Substitutions in a nanobody against a viral lysozyme inhibitor domain

The target is a viral C-type lysozyme inhibitor domain-containing protein.

Target sequence: MKYLLIIATLFSTQAMATDMVCSADGFQTVFKVDGNTLIDTNEHVVAEEISTGKFMAQDQFGEVVYTIHGNKIVMQFSGVIKEYNCK

Starting nanobody, numbered sequentially along the chain: EVQLVESGGGLVQPGGSLRLSCAASGSIPNIIRQAWYRQAPGKGRELVAGIRIFDIKVYADSVKGRFTISRDNAKNTLYLQMNSLRPEDTAVYYCAFLLRGPSYSSAEEYWGQGTLVTVSS

Structure prediction before any mutation:
Amino acid sequence: MKYLLIIATLFSTQAMATDMVCSADGFQTVFKVDGNTLIDTNEHVVAEEISTGKFMAQDQFGEVVYTIHGNKIVMQFSGVIKEYNCK
Amino acid sequence: EVQLVESGGGLVQPGGSLRLSCAASGSIPNIIRQAWYRQAPGKGRELVAGIRIFDIKVYADSVKGRFTISRDNAKNTLYLQMNSLRPEDTAVYYCAFLLRGPSYSSAEEYWGQGTLVTVSS
């Protein structure tokens, strides 16, 4: 009777994480994209994927949506659209 | 260390106006958010107005058109102009700044001690 091999697979989900260094209108941030999560590190926003490449968070300031388009991330908040250019 | 001091509260008649100020002492690098909150007796603290990245301003529905948030970065001061005041605006008003720390998980939240606004006939 061999053990159950608990494959606590930390590897792949975290190894899929991507850090994108991005700027818009003189503001700079790092987006950390890890599976179903996007973190706007400068704004301290944790957004969850709601469709492929589209992430949403909600707080008392309202709903923010981030959409990844190649090397760009589009932020939508309170009717304002800002496009981050990422490297 | 940042300290926030609110001023401008007081007793005012319905329909009146007040201007709140929140002066910050010390250097305030990397502000993420600046906001006014209020807490009425027996209720939780609620966001009244805020400023975030790209100078985007947000307001609670109950104060839109009556309150205006603004700031003077040279003076490290946040303002709230309150017009057409109603009895339901009676609360302790708090300013809050969120400053980015060395990492995204180390943001520092700073609060003033509050200023009382009473709207009563």

All structures and binding changes here are computed predictions, not laboratory measurements.

1. Q: Binder Gly50 grazes target Phe61, while binder Tyr104 contacts target Thr41 and hydrogen-bonds through its backbone to His44. How do G50E and Y104M alter predicted recognition?
A: It worsens sharply. Met104 trades those contacts for target Val30, Glu50 still grazes Phe61, and binder Arg52 switches its salt bridge from target Glu43 to Asp59. Either substitution could be responsible.

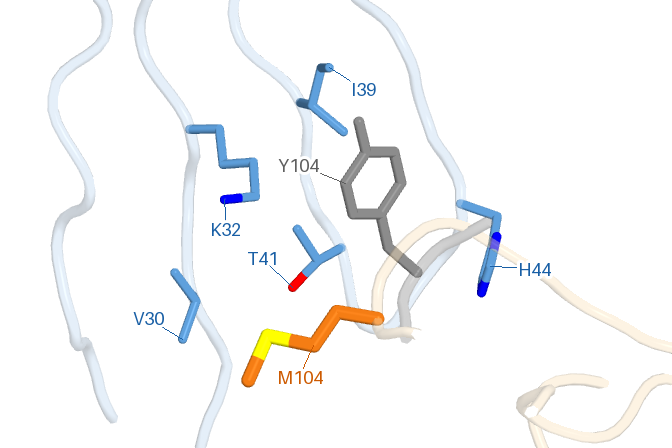
Y104M near target Val30, Thr41 and His44, with the old side chain gray, the new orange and target residues blue. These views use one predicted model apiece and draw its polar contacts as dashes; some don't hold up in repeat predictions, and the text doesn't count them.

2. Q: Is G50N alone, at that CDR2 glycine beside target Phe61, a predicted gain or loss?
A: Seemingly a large loss. No reliable binding pose emerges, perhaps because there is little room for a side chain here.

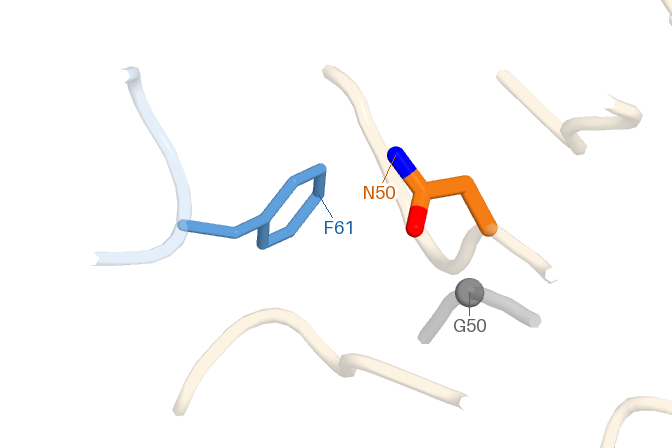
G50N beside target Phe61.

3. Q: Binder Arg33 hydrogen-bonds to the target's Glu43 backbone and lies against Phe61; binder Arg100 hydrogen-bonds to target Asn42. Which way would R33E with R100N move predicted binding?
A: Steeply downward, leaving no dependable pose. Glu33 may be repelled by the target's nearby carboxylates, though both arginines go at once.

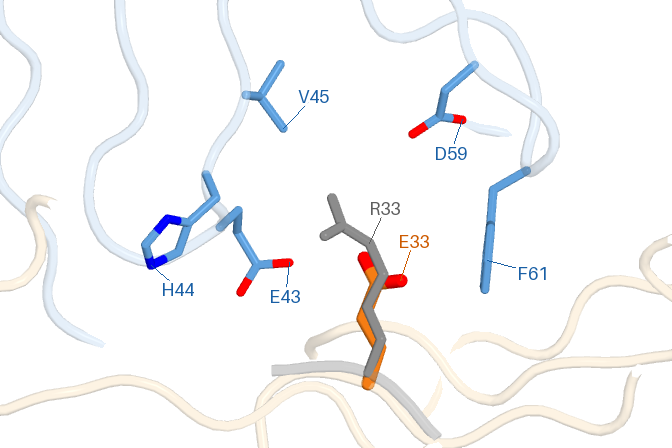
R33E, overlaid on the earlier design's pose, near target Glu43, Asp59 and Phe61.

4. Q: R33L replaces the same arginine, and S103A a CDR3 serine without a lasting target contact. Is this mutant predicted to bind worse than the baseline, still the starting design?
A: Yes, far worse, and its placement is uncertain. Leucine's inability to make arginine's side-chain hydrogen bond is a plausible cause.

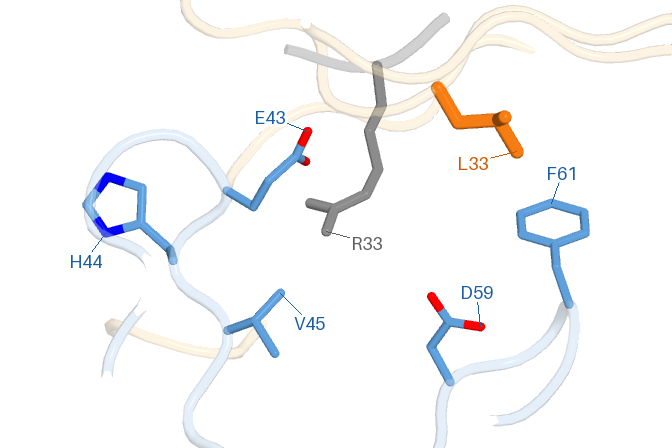
R33L near target Glu43, Asp59 and Phe61.

5. Q: Binder Ile32 rests on target Glu43 and His44, and binder Arg100 bonds to target Asn42. How do I32V and R100L alter modelled recognition?
A: It worsens. Val32 keeps only Glu43, and Leu100 merely brushes Asn42 and His44. These losses apparently outweigh new links from binder Arg33 to target Asp59 and binder Tyr37 to target Gln60.

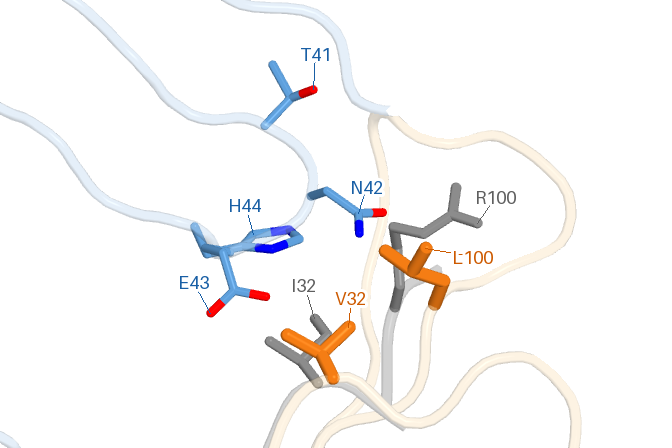
I32V and R100L near target Asn42, Glu43 and His44.

6. Q: Binder Phe54 sits among target Ala24, Asp25, Phe27, Met75, Lys82 and Tyr84, while binder Tyr104 meets target Thr41 and His44. Is F54W with Y104T a computed gain or loss?
A: Seemingly a loss. Trp54 keeps every neighbour except Asp25, but Thr104 only skims Thr41 and loses the His44 bond, making it the likelier cause.

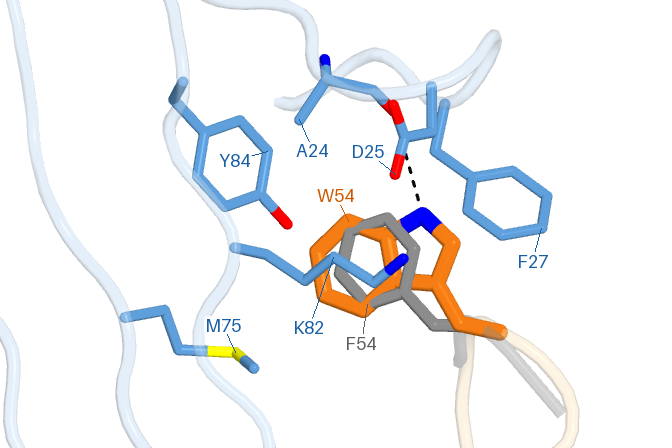
F54W among target Phe27, Met75, Lys82 and Tyr84.

7. Q: Binder Ala35 lightly touches target Phe61; binder Arg52 forms a salt bridge with target Glu43 and lies against Phe61 and Phe77. Where would A35V with R52Y move predicted binding?
A: Far downward, with no trustworthy pose. Tyrosine cannot supply the positive charge, and valine may add unwelcome bulk.

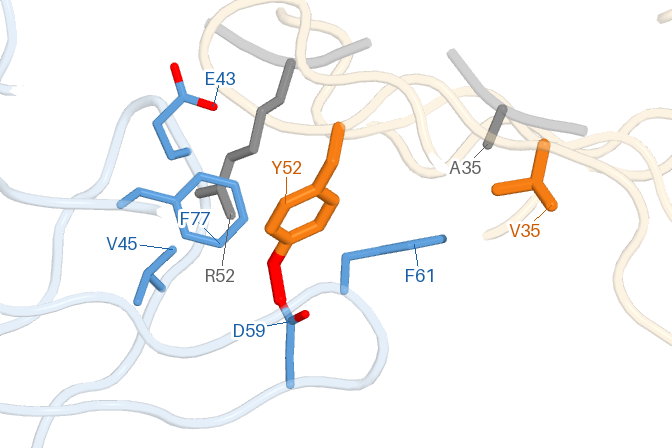
R52Y and A35V near target Glu43, Phe61 and Phe77.

8. Q: R33K and R100L replace the arginines bonded to the target's Glu43 backbone and Asn42. Is this mutant expected to bind worse than the baseline?
A: Yes, it is worse. Lys33 keeps Phe61 and pairs with target Asp59, and Leu100 rests on target His44, but both original hydrogen bonds vanish. Keeping the charge at 33 may explain why a pose survives.

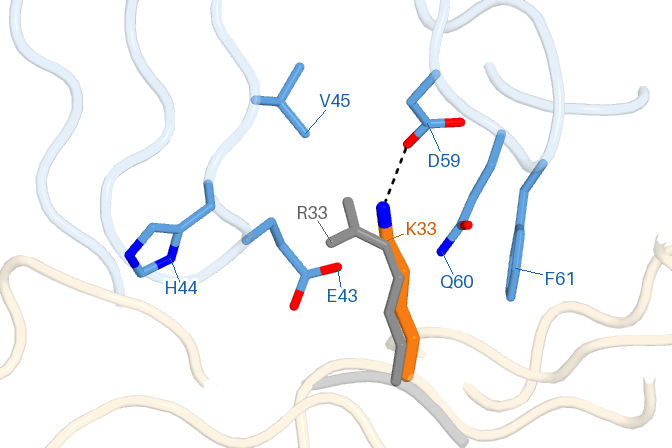
R33K near target Glu43, Asp59 and Phe61.

9. Q: Binder Ala35 grazes target Phe61, and binder Leu98 in CDR3 makes no consistent contact. How do A35G and L98F alter predicted recognition?
A: It improves, and this mutant becomes the baseline. Phe98 reaches target Gln60, while binder Arg33 gains a salt bridge to target Asp59 and a hydrogen bond to Gln60, although CDR2 sheds some contacts. Glycine may make room for the ring, but neither substitution is tested alone.

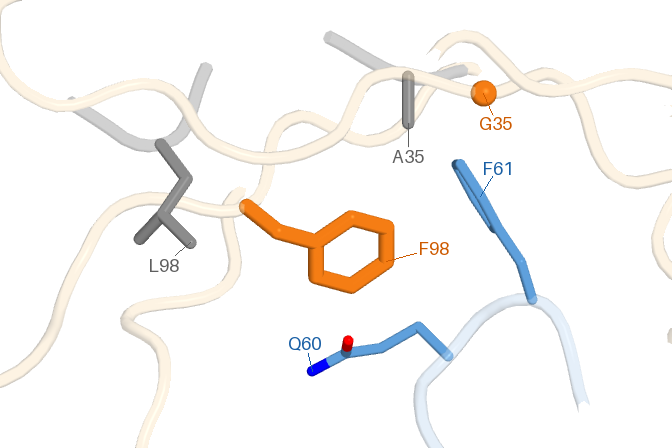
L98F and A35G near target Gln60 and Phe61.

10. Q: Binder Gly50 borders target Phe61, and binder Ile56 covers target Phe77, Val80 and Lys82. Is G50R with I56V a predicted gain or loss?
A: Seemingly a heavy loss, with no convincing pose. Acidic, neutral and basic replacements for Gly50 have now all accompanied large drops, suggesting that size is the problem.

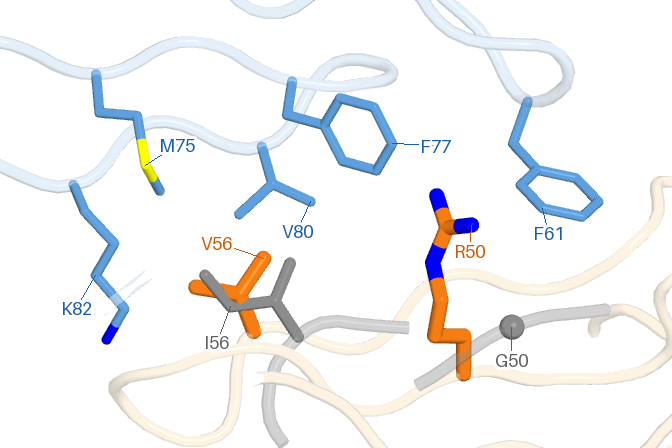
I56V and G50R near target Phe61, Phe77, Val80 and Lys82.

11. Q: Binder Ile53 in CDR2 leans on target Asn42 and Glu43. In what direction, if any, would I53S move computed binding?
A: Upward, and Ser53 joins the baseline. It hydrogen-bonds to both residues, while binder Phe54 gains contact with target Glu43, Met75 and Phe77. A small hydroxyl group evidently suits this polar loop better than a hydrocarbon does.

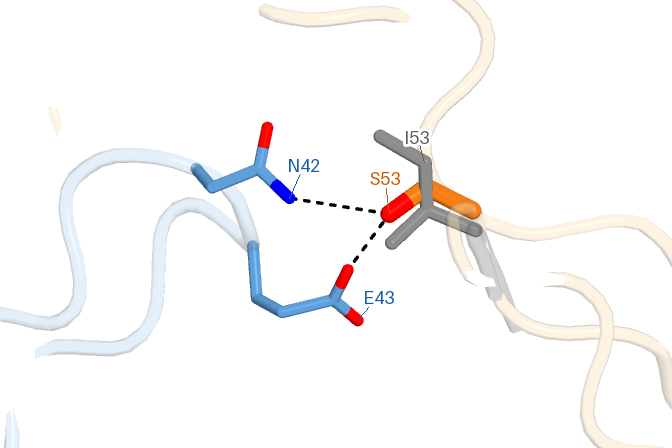
I53S beside target Asn42 and Glu43.

12. Q: Binder Tyr104 now spans target Lys32, Ile39, Thr41 and His44, and binder Ser105 touches target Val46. Is the Y104I and S105D mutant predicted to bind worse than the baseline?
A: Yes, much worse. Ile104 reaches only Ile39 and Thr41, Asp105 stays on Val46, and binder Phe54 loses its recent gains. The broad ring is probably missed, though the added charge could also hurt.

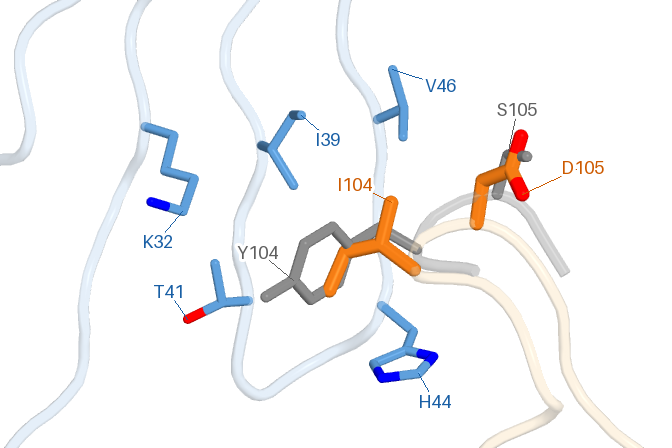
Y104I and S105D near target Lys32, Ile39, Thr41, His44 and Val46.

13. Q: Binder Gln34 and Asp55 make only glancing contact with target Phe61 and Phe27, respectively. How do Q34V and D55G alter modelled recognition?
A: It improves, and both are carried forward. Val34 remains marginal, Gly55 has no stable contact, and binder Ser106 gains a backbone hydrogen bond to target His44. The substituted residues' own contacts do not explain the gain.

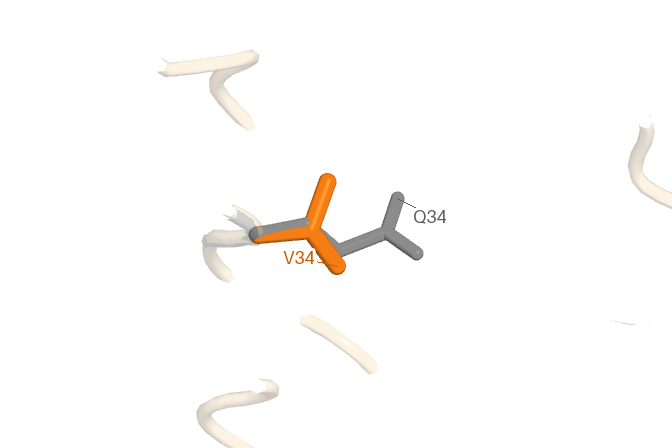
Q34V, with no target residue close enough to draw.

14. Q: Binder Phe54 nestles among target Phe27, Glu43, Met75, Phe77 and Lys82, and binder Ile56 meets target Phe77 and Val80. Is F54I with I56Y an expected gain or loss?
A: Seemingly a loss. Ile54 adds a backbone bond to Glu43 but gives up Phe27 and Lys82, the latter picked up by Tyr56. Binder Ser53 loses its bond to target Asn42. Moving the ring may unsettle CDR2.

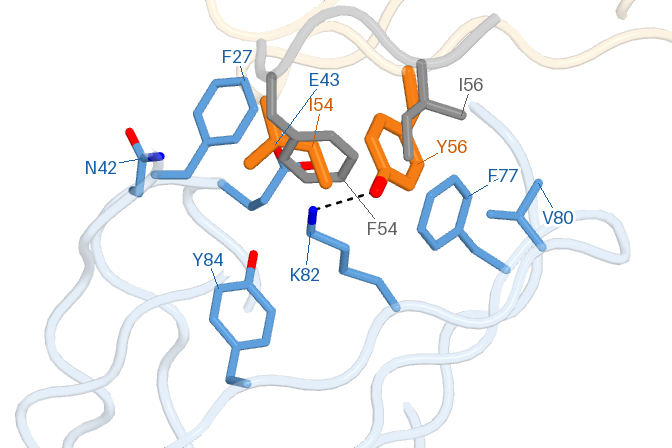
F54I and I56Y near target Phe27, Glu43, Phe77, Val80 and Lys82.

15. Q: Binder Ser103 now hydrogen-bonds through its backbone to target His44. Which way, if any, would S103F move predicted binding?
A: It stays about level, and the baseline keeps serine. Phe103 makes the same bond, which presumably depends little on the side chain.

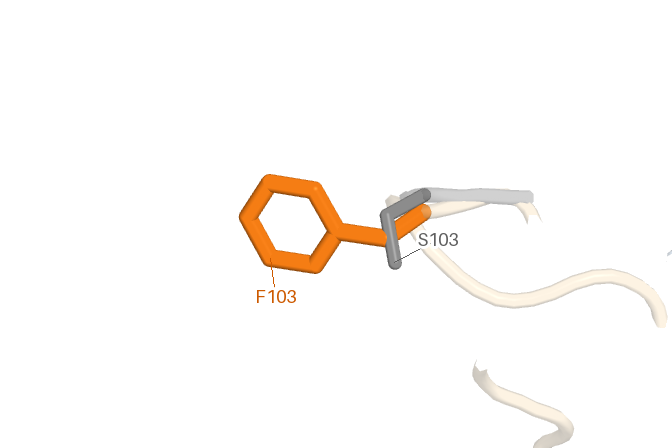
S103F, with no target residue near enough to show.

16. Q: Binder Ile32 in CDR1 rests against target Glu43. Is I32H predicted to bind worse than the baseline?
A: Yes, it is worse. His32 contacts target His44 instead, and binder Ser106 loses its bond to that residue. As with valine, isoleucine's shape may be hard to replace.

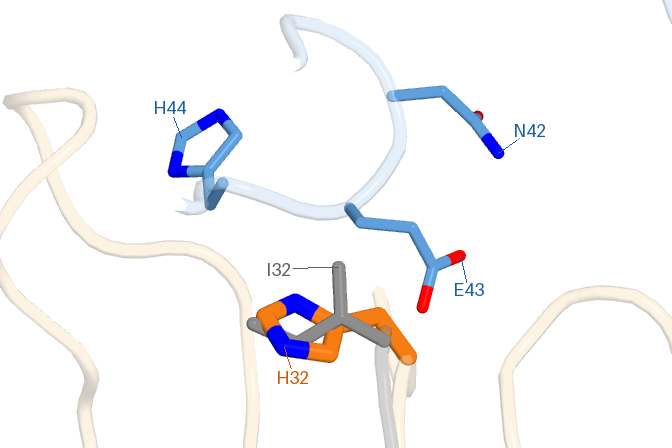
I32H near target Asn42, Glu43 and His44.

The best design is mutant 13, which carries Q34V, A35G, I53S, D55G and L98F. It has a confidently modelled interface and is predicted to bind far better than the start.

Final sequence: EVQLVESGGGLVQPGGSLRLSCAASGSIPNIIRVGWYRQAPGKGRELVAGIRSFGIKVYADSVKGRFTISRDNAKNTLYLQMNSLRPEDTAVYYCAFFLRGPSYSSAEEYWGQGTLVTVSS

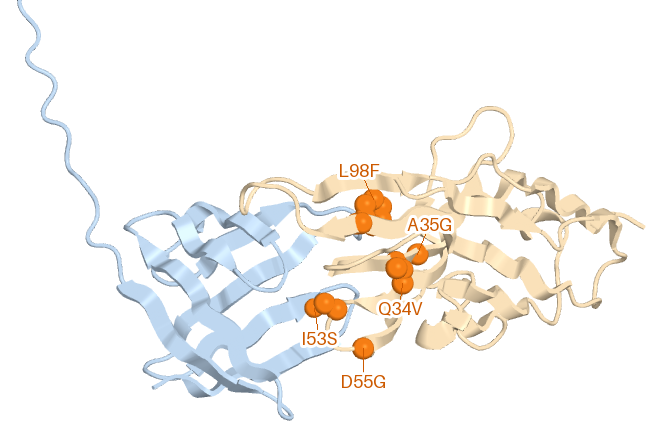
The final complex, with the target pale blue, the binder pale orange and side chains that differ from the start as orange spheres.

What does this target want? The predictions favor positive charges at binder Arg33 and Arg52, facing target Glu43 and Asp59, and hydrogen-bonding side chains at binder Ser53 and Arg100, facing target Asn42. They favor hydrophobic cover from binder Phe54, Ile56 and Val58 around target Phe77, with binder Ile32 against target Glu43. Aromatic rings appear to suit binder 98, on target Gln60, and binder 104, across target Lys32, Ile39, Thr41 and His44. The CDR3 backbone also holds target His44.

The predictions favor keeping binder 35 and 50 small beside target Phe61, and avoiding both the loss of those arginines and non-aromatic replacements at binder 54 and 104. Most of these preferences are inferred from paired substitutions; the clearest evidence, from single changes, supports binder Gly50, Ser53 and Ile32.